Designing a minibinder against ATP synthase subunit delta

The binder covers a mostly helical surface of ATP synthase subunit delta from Flavobacterium, where nonpolar side chains lie among polar and acidic ones, bordered by loops. All structures and binding outcomes here come from computer prediction, and none is measured.

Target sequence, possibly a single domain: MSGTRATIRYAKAFLDLAISAGNEPEVYKDMALISSTINSNEELSSFIQNPTISVSLKQSALTEVFASATGLTKSLFRLLFENKRFEILADIVSQYVLMSDENNGFQVVTVTTAIAMDAVLEAKVSDKIKEFSDKKITIVNTIDPAIIGGFILRIGDKEYNASVANRLQVLKRELSN

Starting binder, 63 residues: MSKSSDARLLSAMIKIASKVLRGSPEDAEKELERLRPKLSPEEYKRAQRVLRIFAKARKEAQQ

A model of the two together, with the target as the first chain:
């Protein structure tokens, strides 16, 4: 259960501290890395959850494995050691990432292209997205050869159609009166 | 930096920990020696500490 009251309180407290200290991007990277590492390694997850393993060994392991982490992140390990709550670590770091994404106004943008984007097209798409949003962006690229060339952006309920197919339709309509 | 070498060290330490927890400390020691040429002396010592910590954890888990 990743949304427990305790998990939310720990995650919120650490997000507020990271913002206040001015190093939230670095703390975010720590939290995301810890989350992905635990979730991709079943043995590490089981180690953290196992109540037979002493909290001091859990703190030592996590501090050594994540030694490059910020001081604030290491403070989270120390707090979980003091409170004997390492079993909620994975949920805390996942909740932190979710709260930070929500706080930053995370925006999903769908980009339709005729073929896989190259660097030139990626630059054009990125520049155009900046005109619509200064939020943190997740891009979902869909390949549709029917648009012939160019791209179509969908941001929420808005669409920007810069496809060759659209330009031909507009031209066809203009020439037909 | 060091972000590319930090990622490499993290991957090595996780691999060592997993081998201790899933297999044995002996298997993890073999893997650590295989990785040694890619590690600085300080990184090697840290990986050794990881191996020892997880070996202790494995023994506690077997109670």
């Amino acid at each position: 259960m990743s949304g427990t009251r305790a998990t939310i309180r720990y995650a919120k407290a650490f997000l507020d501290l990271a913002i206040s200290a001015g190093n939230e991007p670095e703390v975010y990277k720590d939290m995301a890395l810890i989350s992905s590492t635990i979730n991709s390694n079943e043995e590490l997850s089981s180690f953290i959850q196992n109540p037979t393993i002493s909290v001091s060994l859990k703190q030592s392991a996590l501090t050594e494995v994540f030694a490059s982490a910020t001081g604030l992140t290491k403070s989270l390990f120390r707090l979980l050691f003091e409170n004997k709550r390492f079993e909620i670590l994975a949920d805390i770091v996942s909740q932190y990432v979710l709260m930070s994404d929500e706080n930053n106004g995370f925006q999903v943008v769908t980009v339709t292209t005729a073929i896989a984007m190259d660097a030139v097209l990626e630059a054009k798409v990125s520049d155009k997205i900046k005109e619509f949003s200064d939020k943190k962006i997740t891009i979902v690229n869909t390949i549709d050869p029917a648009i012939i060339g160019g791209f179509i952006l969908r941001i929420g309920d808005k669409e920007y159609n810069a496809s060759v197919a659209n330009r031909l339709q507009v031209l066809k309509r203009e020439l037909s009166n | 930096m060091s972000k590319s070498s930090d990622a490499r060290l993290l991957s090595a330490m996780i691999k060592i920990a997993s081998k201790v927890l899933r297999g044995s400390p002996e298997d993890a020691e073999k893997e650590l020696e295989r990785l040694r040429p890619k590690l600085s002396p300080e990184e090697y010592k840290r990986a050794q500490r990881v191996l020892r910590i997880f070996a202790k954890a494995r023994k506690e888990a077997q109670q």

The binder's helix 1 lies along target L33, T37, E43 and V65, while its helix 3 runs from target E64 past F47 to the loop around I53. Each mutant is made from, and compared with, the best design so far, called the reference. Edits always name binder residues.

1. F54Y with E60D: keep or toss, binding-wise? Result: Toss; predicted binding is far worse. In helix 3, binder F54 rests against target L44, F47 and A61, and binder E60 hydrogen-bonds to the backbone of target S54. The mutant has no reliable pose. A hydroxyl may be unwelcome among nonpolar groups, or aspartate may be too short, but the edits cannot be judged separately.

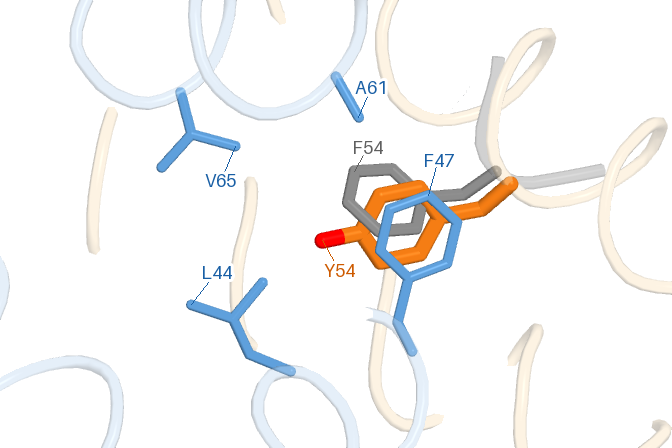
F54Y beside target L44, F47, A61 and V65, with the old side chain gray, the new one orange and target residues blue. Dashes in these pictures mark polar contacts in a single prediction; the text goes by what most predictions agree on, which may be fewer bonds.

2. How would E60Q change the interaction with the target? Result: It is predicted to strengthen it. Glutamine keeps the hydrogen bond to the target's S54 backbone and the contact with target L57, and adds target I53. Binder F54 also gains target V65, which binder M13 loses. A neutral amide of the same length probably sits more easily than a charge beside these nonpolar groups. E60Q enters the reference.

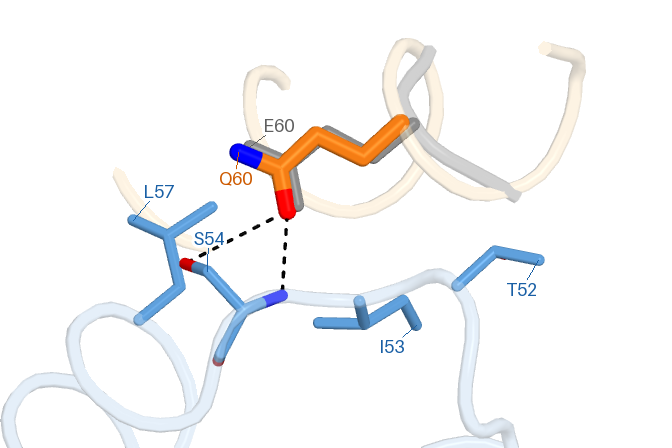
E60Q with target T52, I53, S54 and L57.

3. Rate I53T with F54V: helps, hurts, or neutral? Result: Hurts, and badly, in the prediction. Binder I53 lies against target S60, A61 and E64, next to binder F54 on its nonpolar patch. Both replacements are smaller, and threonine is also polar. No dependable pose emerges, plausibly because the middle of helix 3 loses so much packing surface.

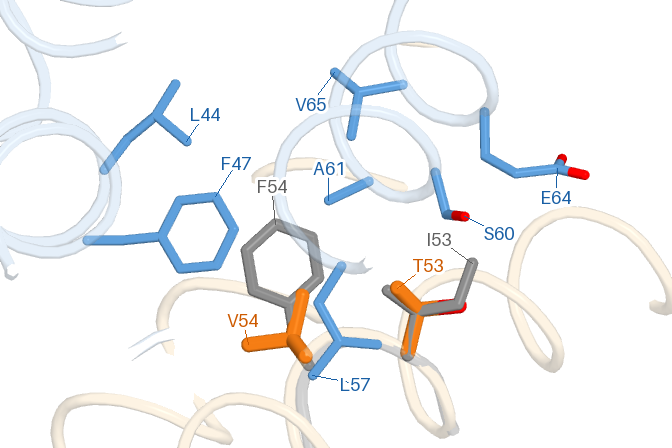
I53T and F54V, overlaid on the reference pose, with target L44, F47, L57, S60, A61, E64 and V65.

4. Would ordering R46E give me a better binder than I have now? Result: No, a much worse one is expected. Binder R46, in helix 3, hydrogen-bonds to the backbone of target E64 and touches target A67. Glutamate loses both and puts a negative charge near E64, so repulsion is a likely cause. Binder Q60 also slips off target I53.

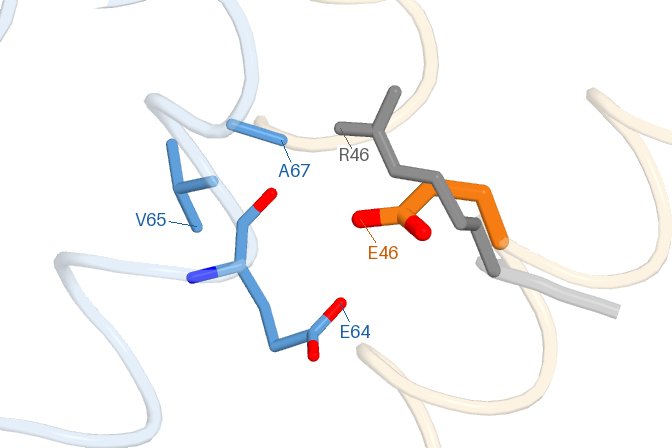
R46E with target E64, V65 and A67.

5. Is the L21Y mutant predicted to be the better binder here? Result: No, predicted far worse. Binder L21, in helix 1, leans on target E43. Tyrosine keeps that contact and reaches target F47, and helix 1 gains other contacts too. In helix 3, however, binder I53 loses target E64 and binder F54 loses target V65. The bulky ring may favor one helix at the other's expense.

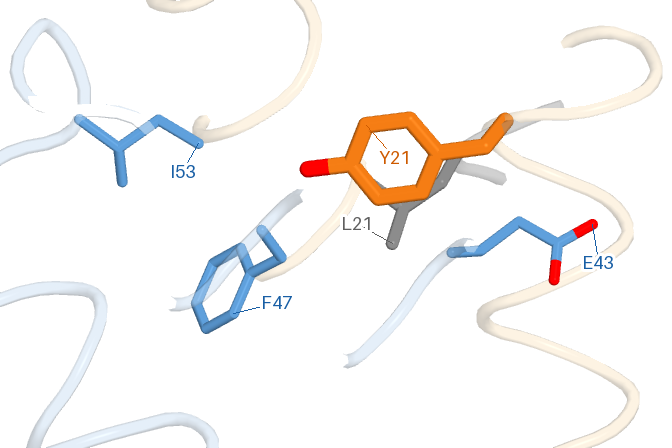
L21Y with target E43, F47 and I53.

6. Does I14N weaken or strengthen the binder's association with the target? Result: It greatly weakens the modelled association. Binder I14, in helix 1, sits snugly against target T37, whereas asparagine only grazes target T37, N41, L44 and V65. Binder S18 gains a hydrogen bond to target N41, but that apparently cannot replace the nonpolar packing.

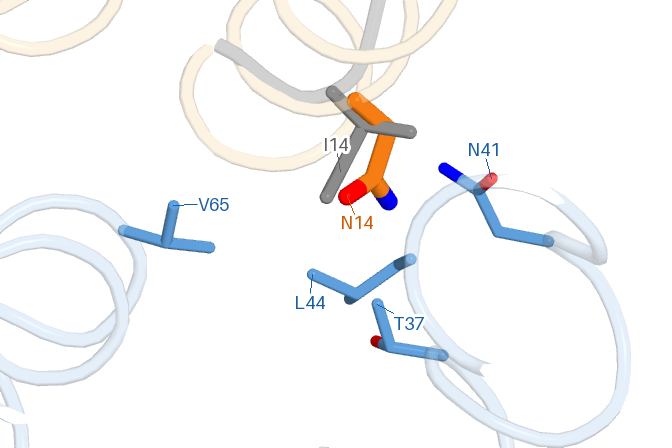
I14N with target T37, N41, L44 and V65.

7. L21R: keep or toss? Result: Toss; computed binding falls steeply. Arginine stays against target E43, without forming a salt bridge, and hydrogen-bonds to target S46. Binder S18 also engages E43. Yet binder F54 loses target L44 and V65, and binder Q60 loses target I53. As with tyrosine, a larger residue here seems to unseat helix 3.

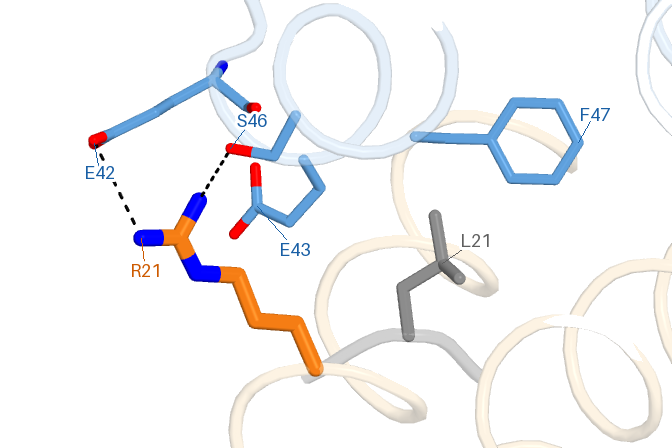
L21R with target E42, E43, S46 and F47.

8. How would F54W change the interaction? Result: It is predicted to weaken it sharply. Tryptophan keeps phenylalanine's partners, target L44, F47, A61 and V65, and adds a hydrogen bond to the A61 backbone, while binder A57 loses target I53. The ring may be too large to seat well, though the contacts do not explain so big a drop.

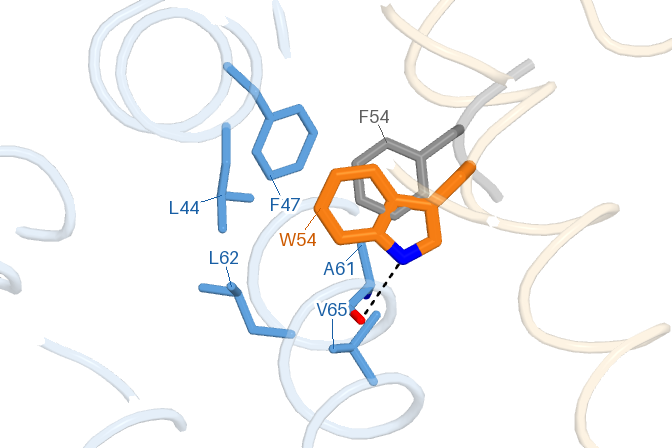
F54W with target L44, F47, A61, L62 and V65.

9. Rate D6A: helps, hurts, or neutral? Result: Neutral, as modelled. Binder D6, early in helix 1, hydrogen-bonds to target S68, which alanine merely brushes. Binder R46 also loses its bond to the target's E64 backbone, and binder I53 its contact with E64. The bond at the rim seems dispensable, perhaps because water can replace it. The reference keeps D6.

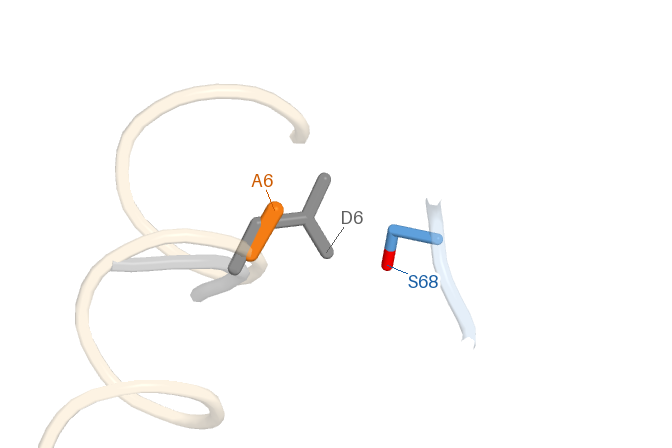
D6A with target S68.

10. Would ordering I53L with F54N give me a better binder? Result: No, the prediction is for a far worse one. The reference's helix 3 contacts, from target L44 and F47 across to E64 and V65, give way to an uncertain pose. Leucine changes the branching at binder position 53, while asparagine brings a small polar group to a nonpolar patch. The latter is chemically more suspect, but neither is isolated.

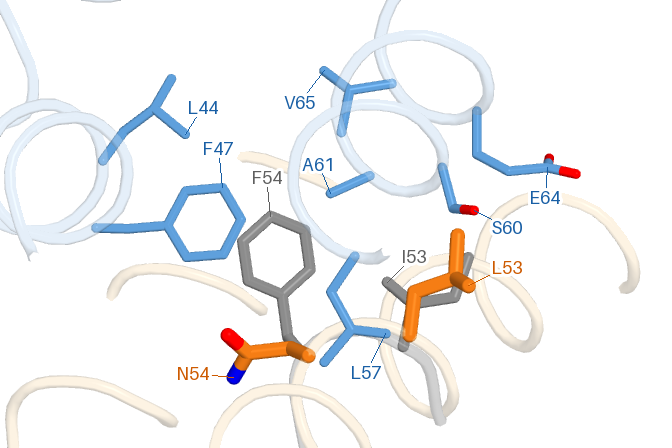
F54N and I53L, overlaid on the reference pose, with target L44, F47, L57, S60, A61, E64 and V65.

11. Is F54V alone predicted to make the better binder? Result: No, predicted much worse. Valine loses target L44, F47 and V65 and scarcely reaches target A61. Binder R46, I53 and Q60 lose contacts as well. This edit is damaging even without the I53T of mutant 3. Taken with F54W, it suggests that the site needs a particular size as well as nonpolar character.

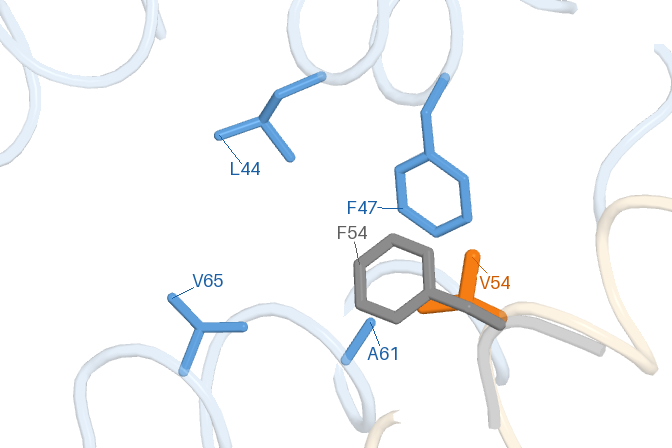
F54V with target L44, F47, A61 and V65.

12. Does M13K with E31L weaken or strengthen the association? Result: The pair strengthens it in the model. Binder M13, in helix 1, has no lasting target contact. Lysine lies against target V65 and hydrogen-bonds to the backbone of target E64 and V65, while binder R46 gives up its bond to the E64 backbone. These residues end a target helix, where free carbonyls suit a positive group. Binder position 31, in helix 2, has no stable target contact before or after, so lysine is the likelier contributor, though it is not tested alone. Both edits join E60Q in the reference.

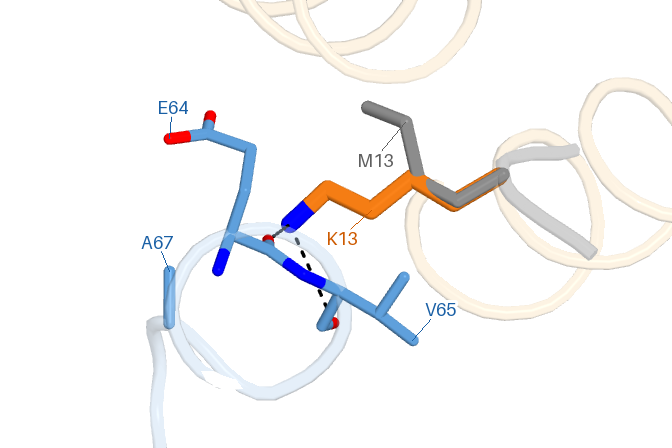
M13K with target E64, V65 and A67.

13. I14H: keep or toss? Result: Toss; expected binding drops a long way. Histidine gives up isoleucine's packing on target T37 and only skims target N41. Binder S18 again bonds to N41 without rescuing the mutant. Like asparagine, this polar residue appears to be a poor substitute for a compact nonpolar one.

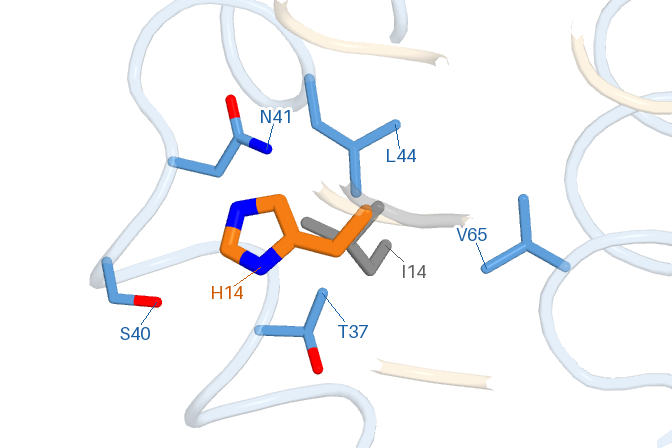
I14H with target T37, S40, N41, L44 and V65.

14. How would I14V with E33R change the interaction? Result: It likely wouldn't change predicted binding. Valine retains the contact with target T37, probably because it shares isoleucine's branched, nonpolar shape. Binder position 33, in helix 2, makes no persistent target contact with either charge. Neither edit is carried forward.

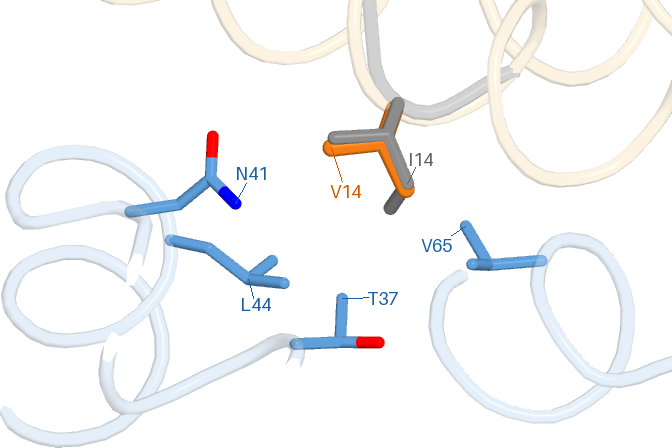
I14V with target T37, N41, L44 and V65.

15. Rate D6M with I14V: helps, hurts, or neutral? Result: Neutral, by the prediction. At binder position 6, aspartate and methionine alike make only glancing contact with target S68. Valine again rests on target T37, and binder L21 picks up target F47. This fits a tolerant rim position and a conservative swap. The reference stays as it is.

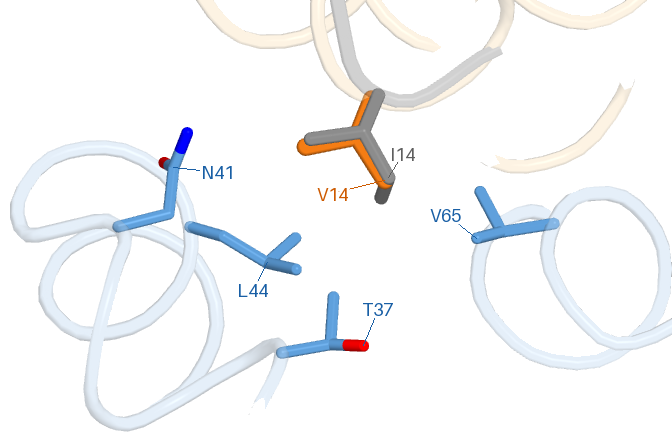
I14V with target T37, N41, L44 and V65.

16. Would ordering L21M with I53G give me a better binder? Result: No, it is expected to bind far less well. Methionine keeps leucine's contact with target E43. Binder I53 spans target L57, S60, A61 and E64, whereas glycine hardly meets even L57. The lost packing and glycine's tendency to loosen helices are plausible causes, although L21M may contribute.

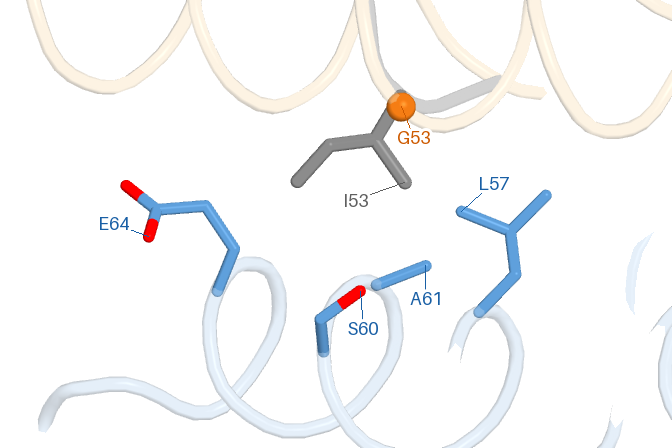
I53G with target L57, S60, A61 and E64.

17. Is I14L with V50D predicted to be the better binder? Result: No, predicted far worse. Binder I14 contacts target T37, and binder V50, in helix 3, contacts target E64 and V65, but the mutant cannot be placed with confidence. Aspartate would put a negative charge against an acid and a nonpolar group. That could explain the loss, but leucine's different shape cannot be ruled out.

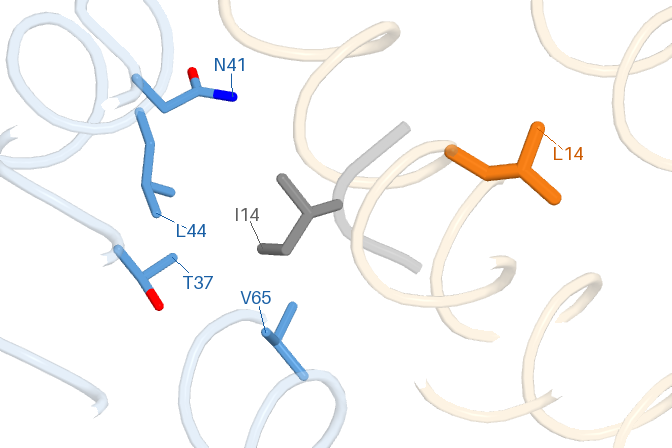
I14L, overlaid on the reference pose, with target T37, N41, L44 and V65.

18. Does S18K with L51F weaken or strengthen the association? Result: Neither; modelled binding is about the same. Binder S18, in helix 1, is only just within reach of target N41 and E43. Lysine lies against both and hydrogen-bonds to N41. Binder position 51, in helix 3, has no consistent target contact either way. The new polar contacts may simply replace those with water. Neither edit is kept.

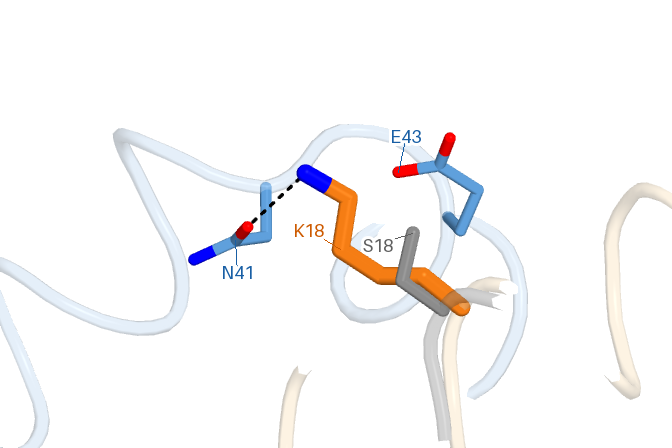
S18K with target N41 and E43.

19. R46A with A57P: keep or toss? Result: Toss; predicted binding worsens greatly. Alanine removes binder R46's salt bridge to target E64. Binder A57 nestles against target F47, I53 and L57, and proline, which tends to disrupt helices, holds none of them. Binder Q60 loses its bond to target S54 and binder A61 loses target I53, despite new contacts from binder L21 and R58. Either edit could account for the drop.

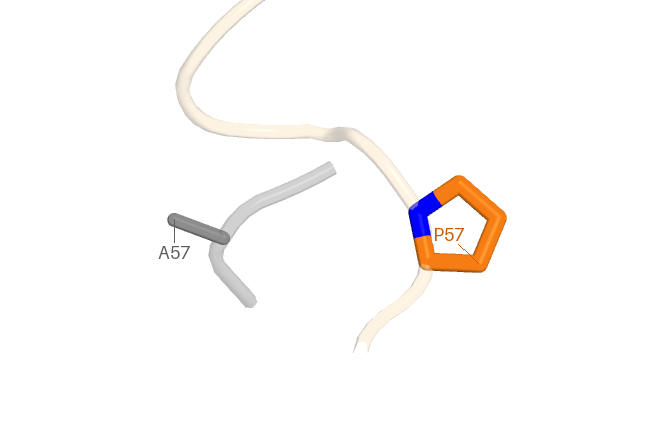
A57P, with the old binder overlaid on the new pose and no target residue close enough to draw.

The best design overall is mutant 12, carrying M13K, E31L and E60Q. It is predicted to bind far better than the start, with a confidently modelled interface.

Final binder: MSKSSDARLLSAKIKIASKVLRGSPEDAEKLLERLRPKLSPEEYKRAQRVLRIFAKARKQAQQ

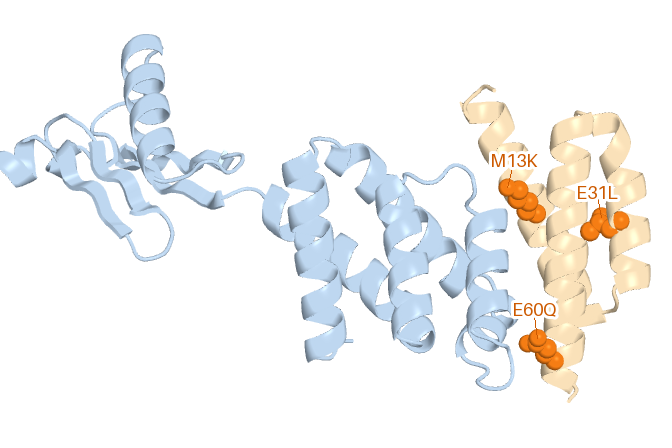
The final complex, with the target pale blue, the binder pale orange and the side chains that differ from the start as orange spheres.

What does this target want from a binder? The predictions favor a closely fitted nonpolar center. Phenylalanine at binder position 54 covers target L44, F47, A61 and V65, and both valine and tryptophan do much worse. Binder V50, I53 and A57 pack around it, though they are changed only in paired edits. In helix 1, binder position 14 favors isoleucine or valine against target T37, and position 21 favors leucine over tyrosine or arginine. Binder L10 covers target L33, V65 and F66 but is untested.

Around that center, the predictions favor positive residues near target E64: binder R46, probably K13, and the untested R49. Binder R22, also untested, pairs with target E43. At binder position 60, neutral glutamine is preferred to glutamate for reaching the target's S54 backbone. Binder positions 6, 18, 33 and 51 appear tolerant of the changes tried.

The predictions argue against negative charge near target E64, polar residues at binder position 14, resizing F54 and, less certainly, glycine or proline along the binding face of helix 3. Added hydrogen bonds bring no predicted gain in the mutants that give up central packing.